# Nanobody variants against a DUF488 family protein from Hyphomonadaceae

Target sequence: MLPIFSVGHSNHSWEDFLHLLQQHQITAVVDVRSSPVSKYPHFTQKNIKWELHTSGIAYVFLGKELGGRPNELKYFSGTKADYEKMARSAEYSTGIDRLTTGARKYSIAMMCSEHNPFDCHRCLLVGRTLLEIGIDTQHILSTGELLSQRQAERDLMKMANAETLDMFASADQKKADAYRARALKIAYDSSSDSGSEQ

Starting nanobody, numbered sequentially along the chain: QVQLVESGGGSVQPGESLRLSCQASGRISDKLSAAWYRQAPGKQRELVARILITGFAIYGDSAWGRFTISRDNTRNTVYLQMTSLNVEDTAVYYCNGLMLLEEEPFGLEEYWGRGTQVTVSS

Nothing here is measured in a lab: every structure and every outcome comes from computer prediction.

## L100→V

Swap in L100→V and the nanobody ends up a stronger predicted binder. This CDR3 position rests against the target's helical T101 with either side chain, while binder P105 loosens its contact with target A58. The shorter valine may fit the helix more easily, but the contacts don't explain the gain. This variant becomes the baseline.

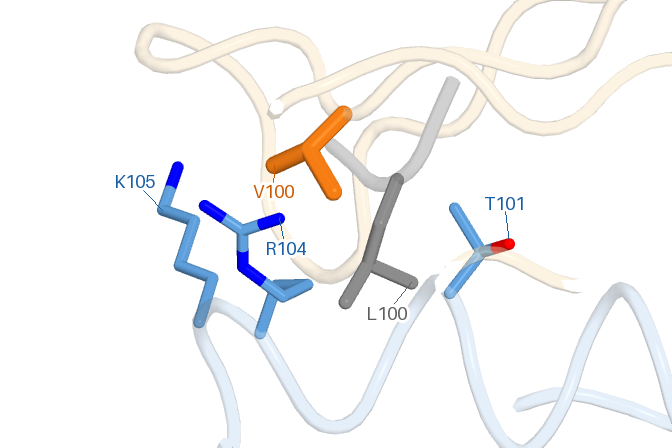
L100→V near target T101, R104 and K105, with the old side chain gray, the new one orange and target residues blue. In every panel, a dashed line is a polar contact in that particular model; the text follows the consensus of the predictions, so the two can differ.

## I53→V and E104→N

With I53→V and E104→N, predicted affinity is lower than the baseline's. In CDR2, isoleucine packs against target T101, whereas valine only grazes D97 and R104. Position 104, in CDR3, makes no consistent contact either way. Binder R50 also loses its hydrogen bond to target T94 and its salt bridge to D97. Either change could be responsible, and neither is kept.

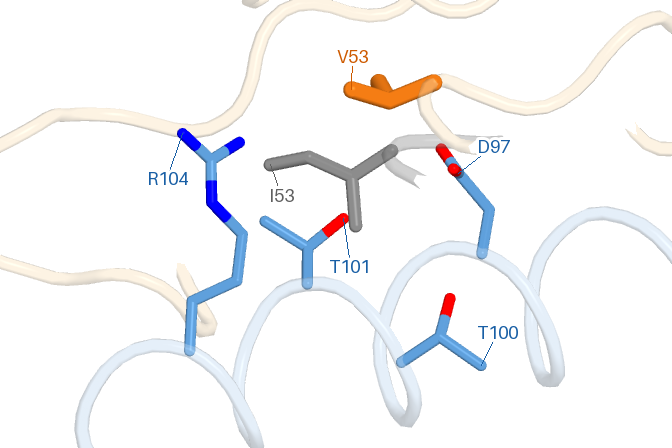
I53→V with target D97, T100, T101 and R104.

## D30→S and F56→Y

As a result of D30→S and F56→Y, the model predicts a loss of affinity. CDR1 position 30 keeps its backbone hydrogen bond to target R104 but gives up a negative charge near that arginine. In CDR2, tyrosine retains phenylalanine's contact with target I133 and adds E132. This pair alone can't separate the two effects, and the baseline stays.

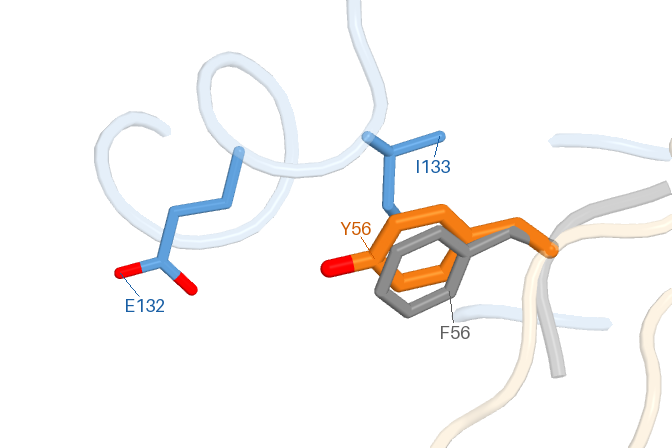
F56→Y beside target E132 and I133.

## F56→Y

Computed against the baseline, F56→Y alone comes out about flat for binding. The ring again touches target E132 as well as I133, so the hydroxyl seems tolerated without being useful. That points to D30→S as the likely cost in the previous pair, perhaps through the lost charge. The tyrosine isn't carried forward.

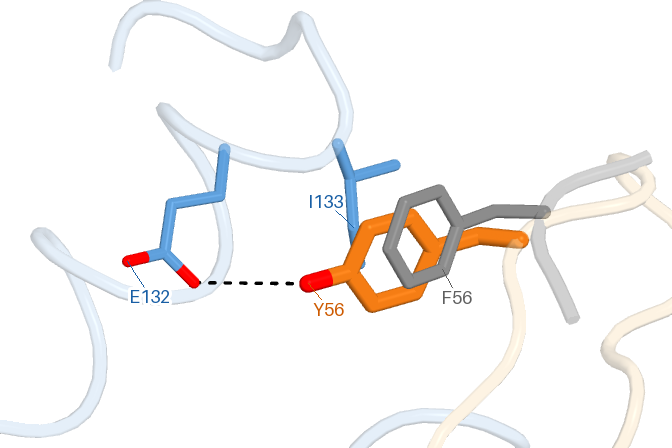
The single change F56→Y with target E132 and I133.

## E102→Y

If I had to sum up the prediction for E102→Y, it'd be much worse. This CDR3 glutamate makes a backbone hydrogen bond with target K105, which tyrosine hardly reaches. An acid plausibly suits the neighborhood of target R104 and K105 better than a bulky neutral ring does. E102 stays.

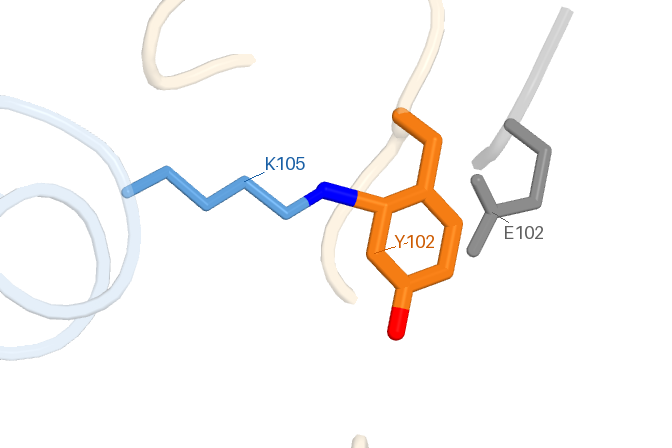
E102→Y near target K105.

## F56→W

Put in F56→W and you get a weaker predicted binder. Tryptophan sits against target I133 just as phenylalanine does, with no new partner. Since tyrosine is tolerated, my guess is that this spot suits a single ring better than a fused pair. The baseline keeps F56.

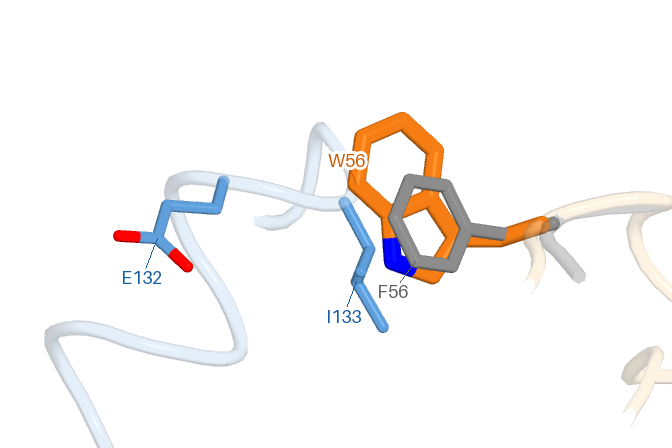
F56→W next to target E132 and I133.

## P105→M and G107→S

The variant with P105→M and G107→S has lower predicted affinity than the baseline. In CDR3, proline only brushes target A58 and Y106, while methionine packs against Y106. Position 107 has no stable contact before or after. Binder L98 picks up target T94, but R50 loses its bonds to T94 and D97.

Proline restricts a backbone and glycine permits unusual turns, so replacing both may disturb the loop's shape. Both changes are dropped.

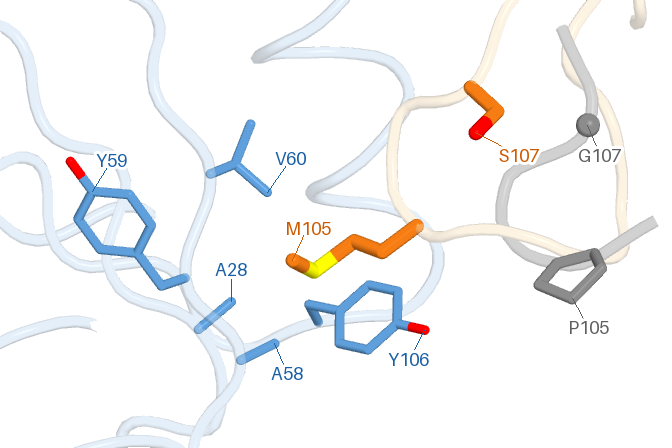
P105→M and G107→S with target A28, A58, Y59, V60 and Y106.

## L52→Q

L52→Q leads to a large predicted loss of affinity. This CDR2 leucine lies against target D97, near I96, T100 and I133. With glutamine the model can't place the nanobody reliably, so there are no new contacts to interpret. A polar amide is probably a poor substitute for leucine's nonpolar surface here, and L52 stays.

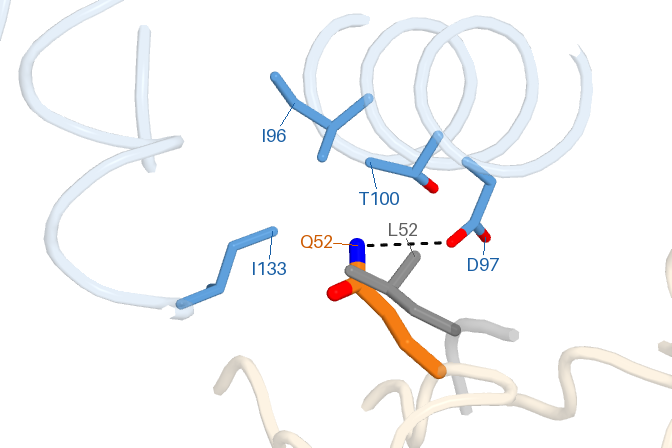
L52→Q with target I96, D97, T100 and I133.

## D30→S and P105→L

Against the baseline, the computed outcome for D30→S with P105→L is strongly negative. Leucine packs against target A58, V60 and Y106, more contact than proline makes. However, S30 loses the backbone hydrogen bond to target R104, and binder R50 loses its bond to T94. D30→S is already suspect and losing proline may add to the damage, though their shares are unknown. Neither is kept.

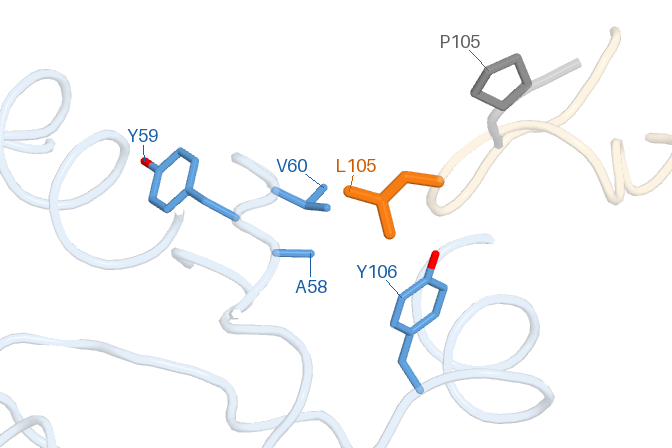
P105→L against target A58, Y59, V60 and Y106.

## L52→K

Summed up briefly, L52→K is predicted to be far worse. You might expect lysine to pair with target D97, which the leucine touches, but no trustworthy binding arrangement emerges. Taken with the glutamine result, this suggests that the position needs hydrophobic packing even beside an acid. The baseline is unchanged.

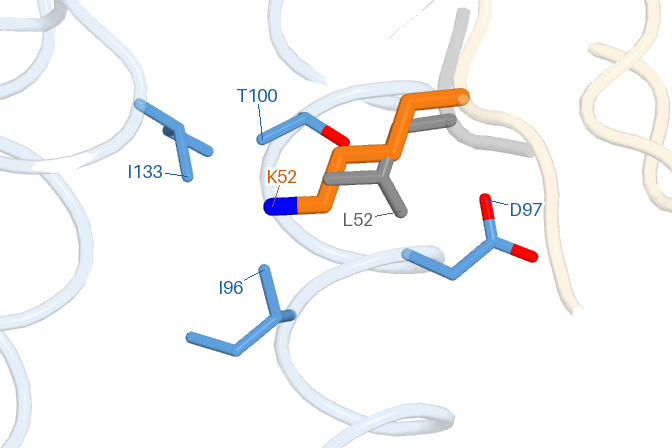
L52→K overlaid on the baseline pose, with target I96, D97, T100 and I133.

## K31→Y

Swap in K31→Y and the nanobody is expected to bind much like the baseline. The CDR1 lysine has no lasting target contact. Tyrosine leans on target R104, but neighboring binder D30 loses its backbone hydrogen bond to that arginine. The two effects may cancel, and the change isn't adopted.

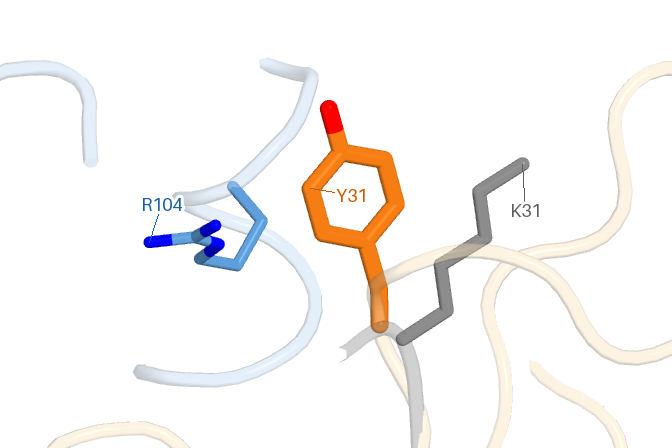
K31→Y beside target R104.

## F106→N

For F106→N, predicted affinity is far below the baseline's. This CDR3 phenylalanine fills a largely hydrophobic pocket formed by the target's strand residues A28, V30, V60 and I108, along with G102 and Y106. Asparagine leaves the model without a dependable pose. A small polar side chain presumably can't fill that pocket, so the change is discarded.

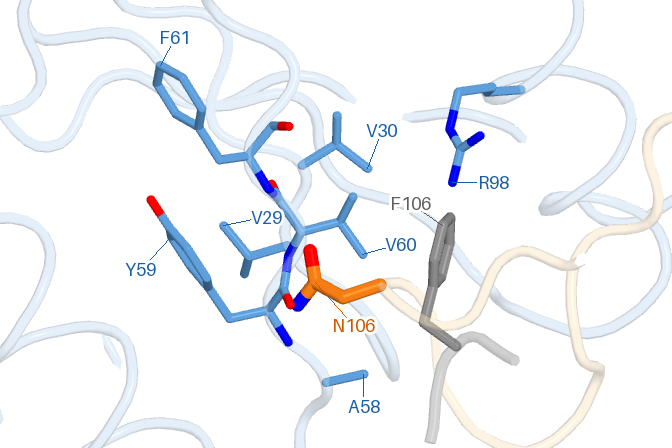
F106→N overlaid on the baseline pose, with target residues including V30, A58, V60 and R98.

## F106→W

With F106→W, the prediction is that affinity is gained. Tryptophan keeps the contacts with target A28, V60, G102 and Y106, loses V30 and I108 in this model, and adds a backbone hydrogen bond to Y106. Binder P105 also gains a backbone bond to target Y106, and binder L108 reaches T101.

The larger ring may seat the loop more snugly, which fits the asparagine result. This is the new baseline.

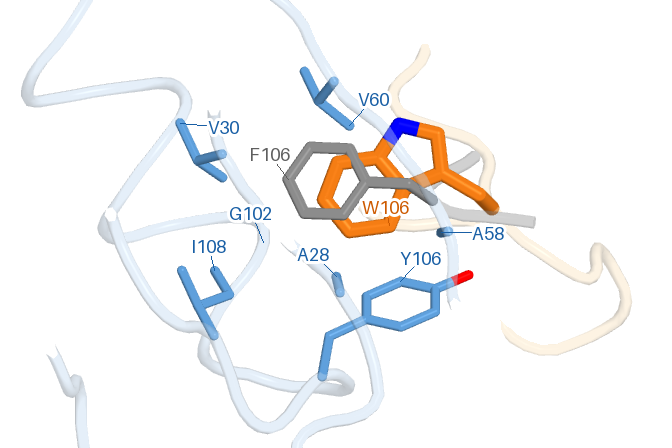
F106→W among target A28, V30, A58, V60, G102, Y106 and I108.

## E104→D

The computed effect of E104→D is strongly negative for binding. In the current baseline, this CDR3 glutamate makes backbone hydrogen bonds with target K105 and Y106, while aspartate holds no regular contact. Binder R50 also loses target T94 and D97, although binder Y37 gains A90 and W106 regains V30.

The charge is the same, so side-chain length or backbone preference probably matters to how the loop sits. E104 stays.

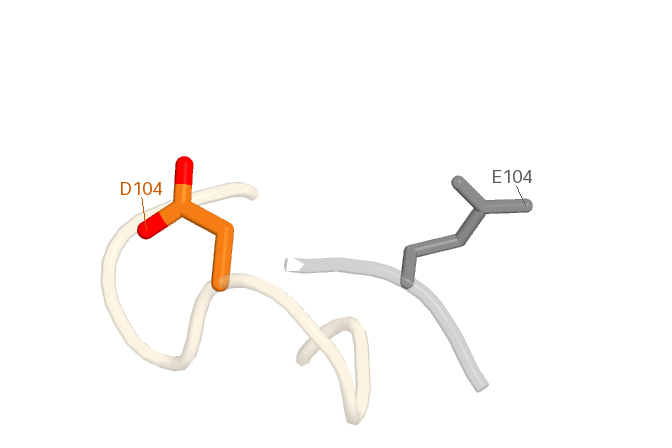
E104→D, with no target residue near enough to be drawn.

## I53→R and I58→L

In a word, the prediction for I53→R with I58→L is better. Both are in CDR2. Isoleucine 53, which at this stage packs against target R104, gives way to an arginine that forms a salt bridge with D97 and a hydrogen bond with T101. Leucine 58 keeps target S93 and adds I96.

The pose shifts too. Binder Y37, D61 and L98 gain packing against target A90, R88 and T94, respectively, while R50 lets go of T94 and D97. Arginine 53 seems to take over as D97's charged partner, but neither change is tested alone, so the credit is shared. Both join the baseline.

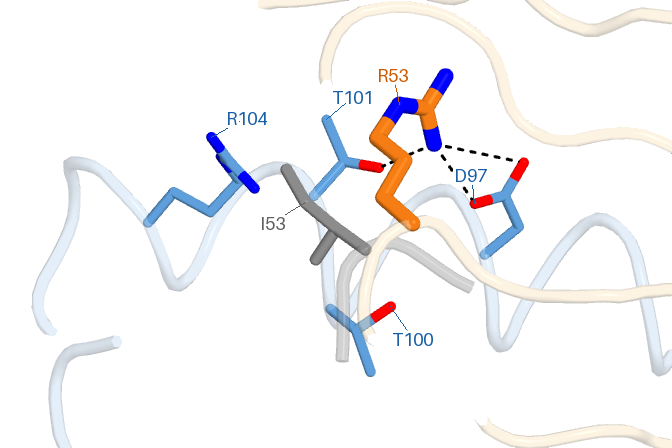
I53→R with target D97, T100, T101 and R104.

## L108→T

Put in L108→T and predicted binding stays close to the baseline. This CDR3 leucine touches target D97 and R98, and the smaller threonine keeps only R98. Binder V100 picks up both, and binder E102 forms a salt bridge with target R104. Meanwhile, binder R53 loses its bonds to D97 and T101, and P105 leaves target V60. The gains may offset the losses, and L108 is retained.

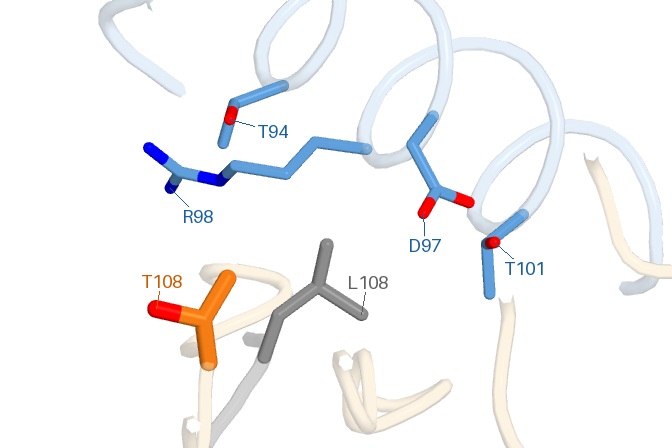
L108→T near target T94, D97, R98 and T101.

## P105→G

The P105→G variant has much lower predicted affinity than the baseline. Proline now packs against target V60, and glycine trades that for a backbone hydrogen bond to R98. Binder V100 gains target D97 and R98, but R53 loses its bonds to D97 and T101, and W106 loses its hydrogen bond to the R98 backbone.

Proline probably holds CDR3 in a useful shape, which would also fit the paired methionine and leucine variants. P105 stays.

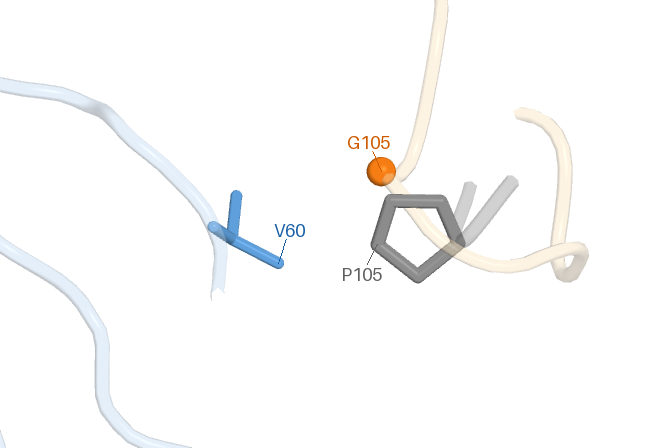
P105→G beside target V60.

## What this target wants from a binder

The best design carries I53→R, I58→L, L100→V and F106→W. It is predicted to bind far better than the starting nanobody, with a confidently modelled interface.

Final sequence: QVQLVESGGGSVQPGESLRLSCQASGRISDKLSAAWYRQAPGKQRELVARILRTGFALYGDSAWGRFTISRDNTRNTVYLQMTSLNVEDTAVYYCNGLMVLEEEPWGLEEYWGRGTQVTVSS

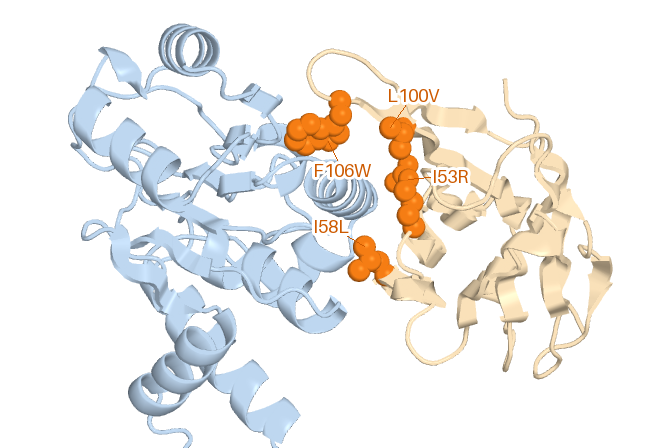
The final complex, with the target pale blue, the binder pale orange and side chains that differ from the start as orange spheres.

The predictions favor a large aromatic at binder 106, with tryptophan the best tried. In the final model it contacts target A28, V30, V60, G102, Y106 and I108, and hydrogen bonds with the R98 backbone. Around it, CDR3 does best with V100, glutamates at 102 and 104, and proline at 105.

Along the target helix bearing S93, D97 and T101, the models favor mixed chemistry. Binder L52 and L58 supply nonpolar packing, S33 and R50 hydrogen bond to D97 and S93, and R53 pairs with D97, though its benefit is seen only together with L58. At the edges, a single aromatic ring at binder 56 covers target I133, and binder D30 and D61 form salt bridges with target R104 and R88.

The predictions argue against glutamine or lysine at binder 52, a small polar residue at 106, tryptophan at 56, tyrosine at 102, aspartate at 104, replacing P105 and, less directly, serine at 30. Extra contacts alone are a poor guide, since several variants add them with no predicted gain.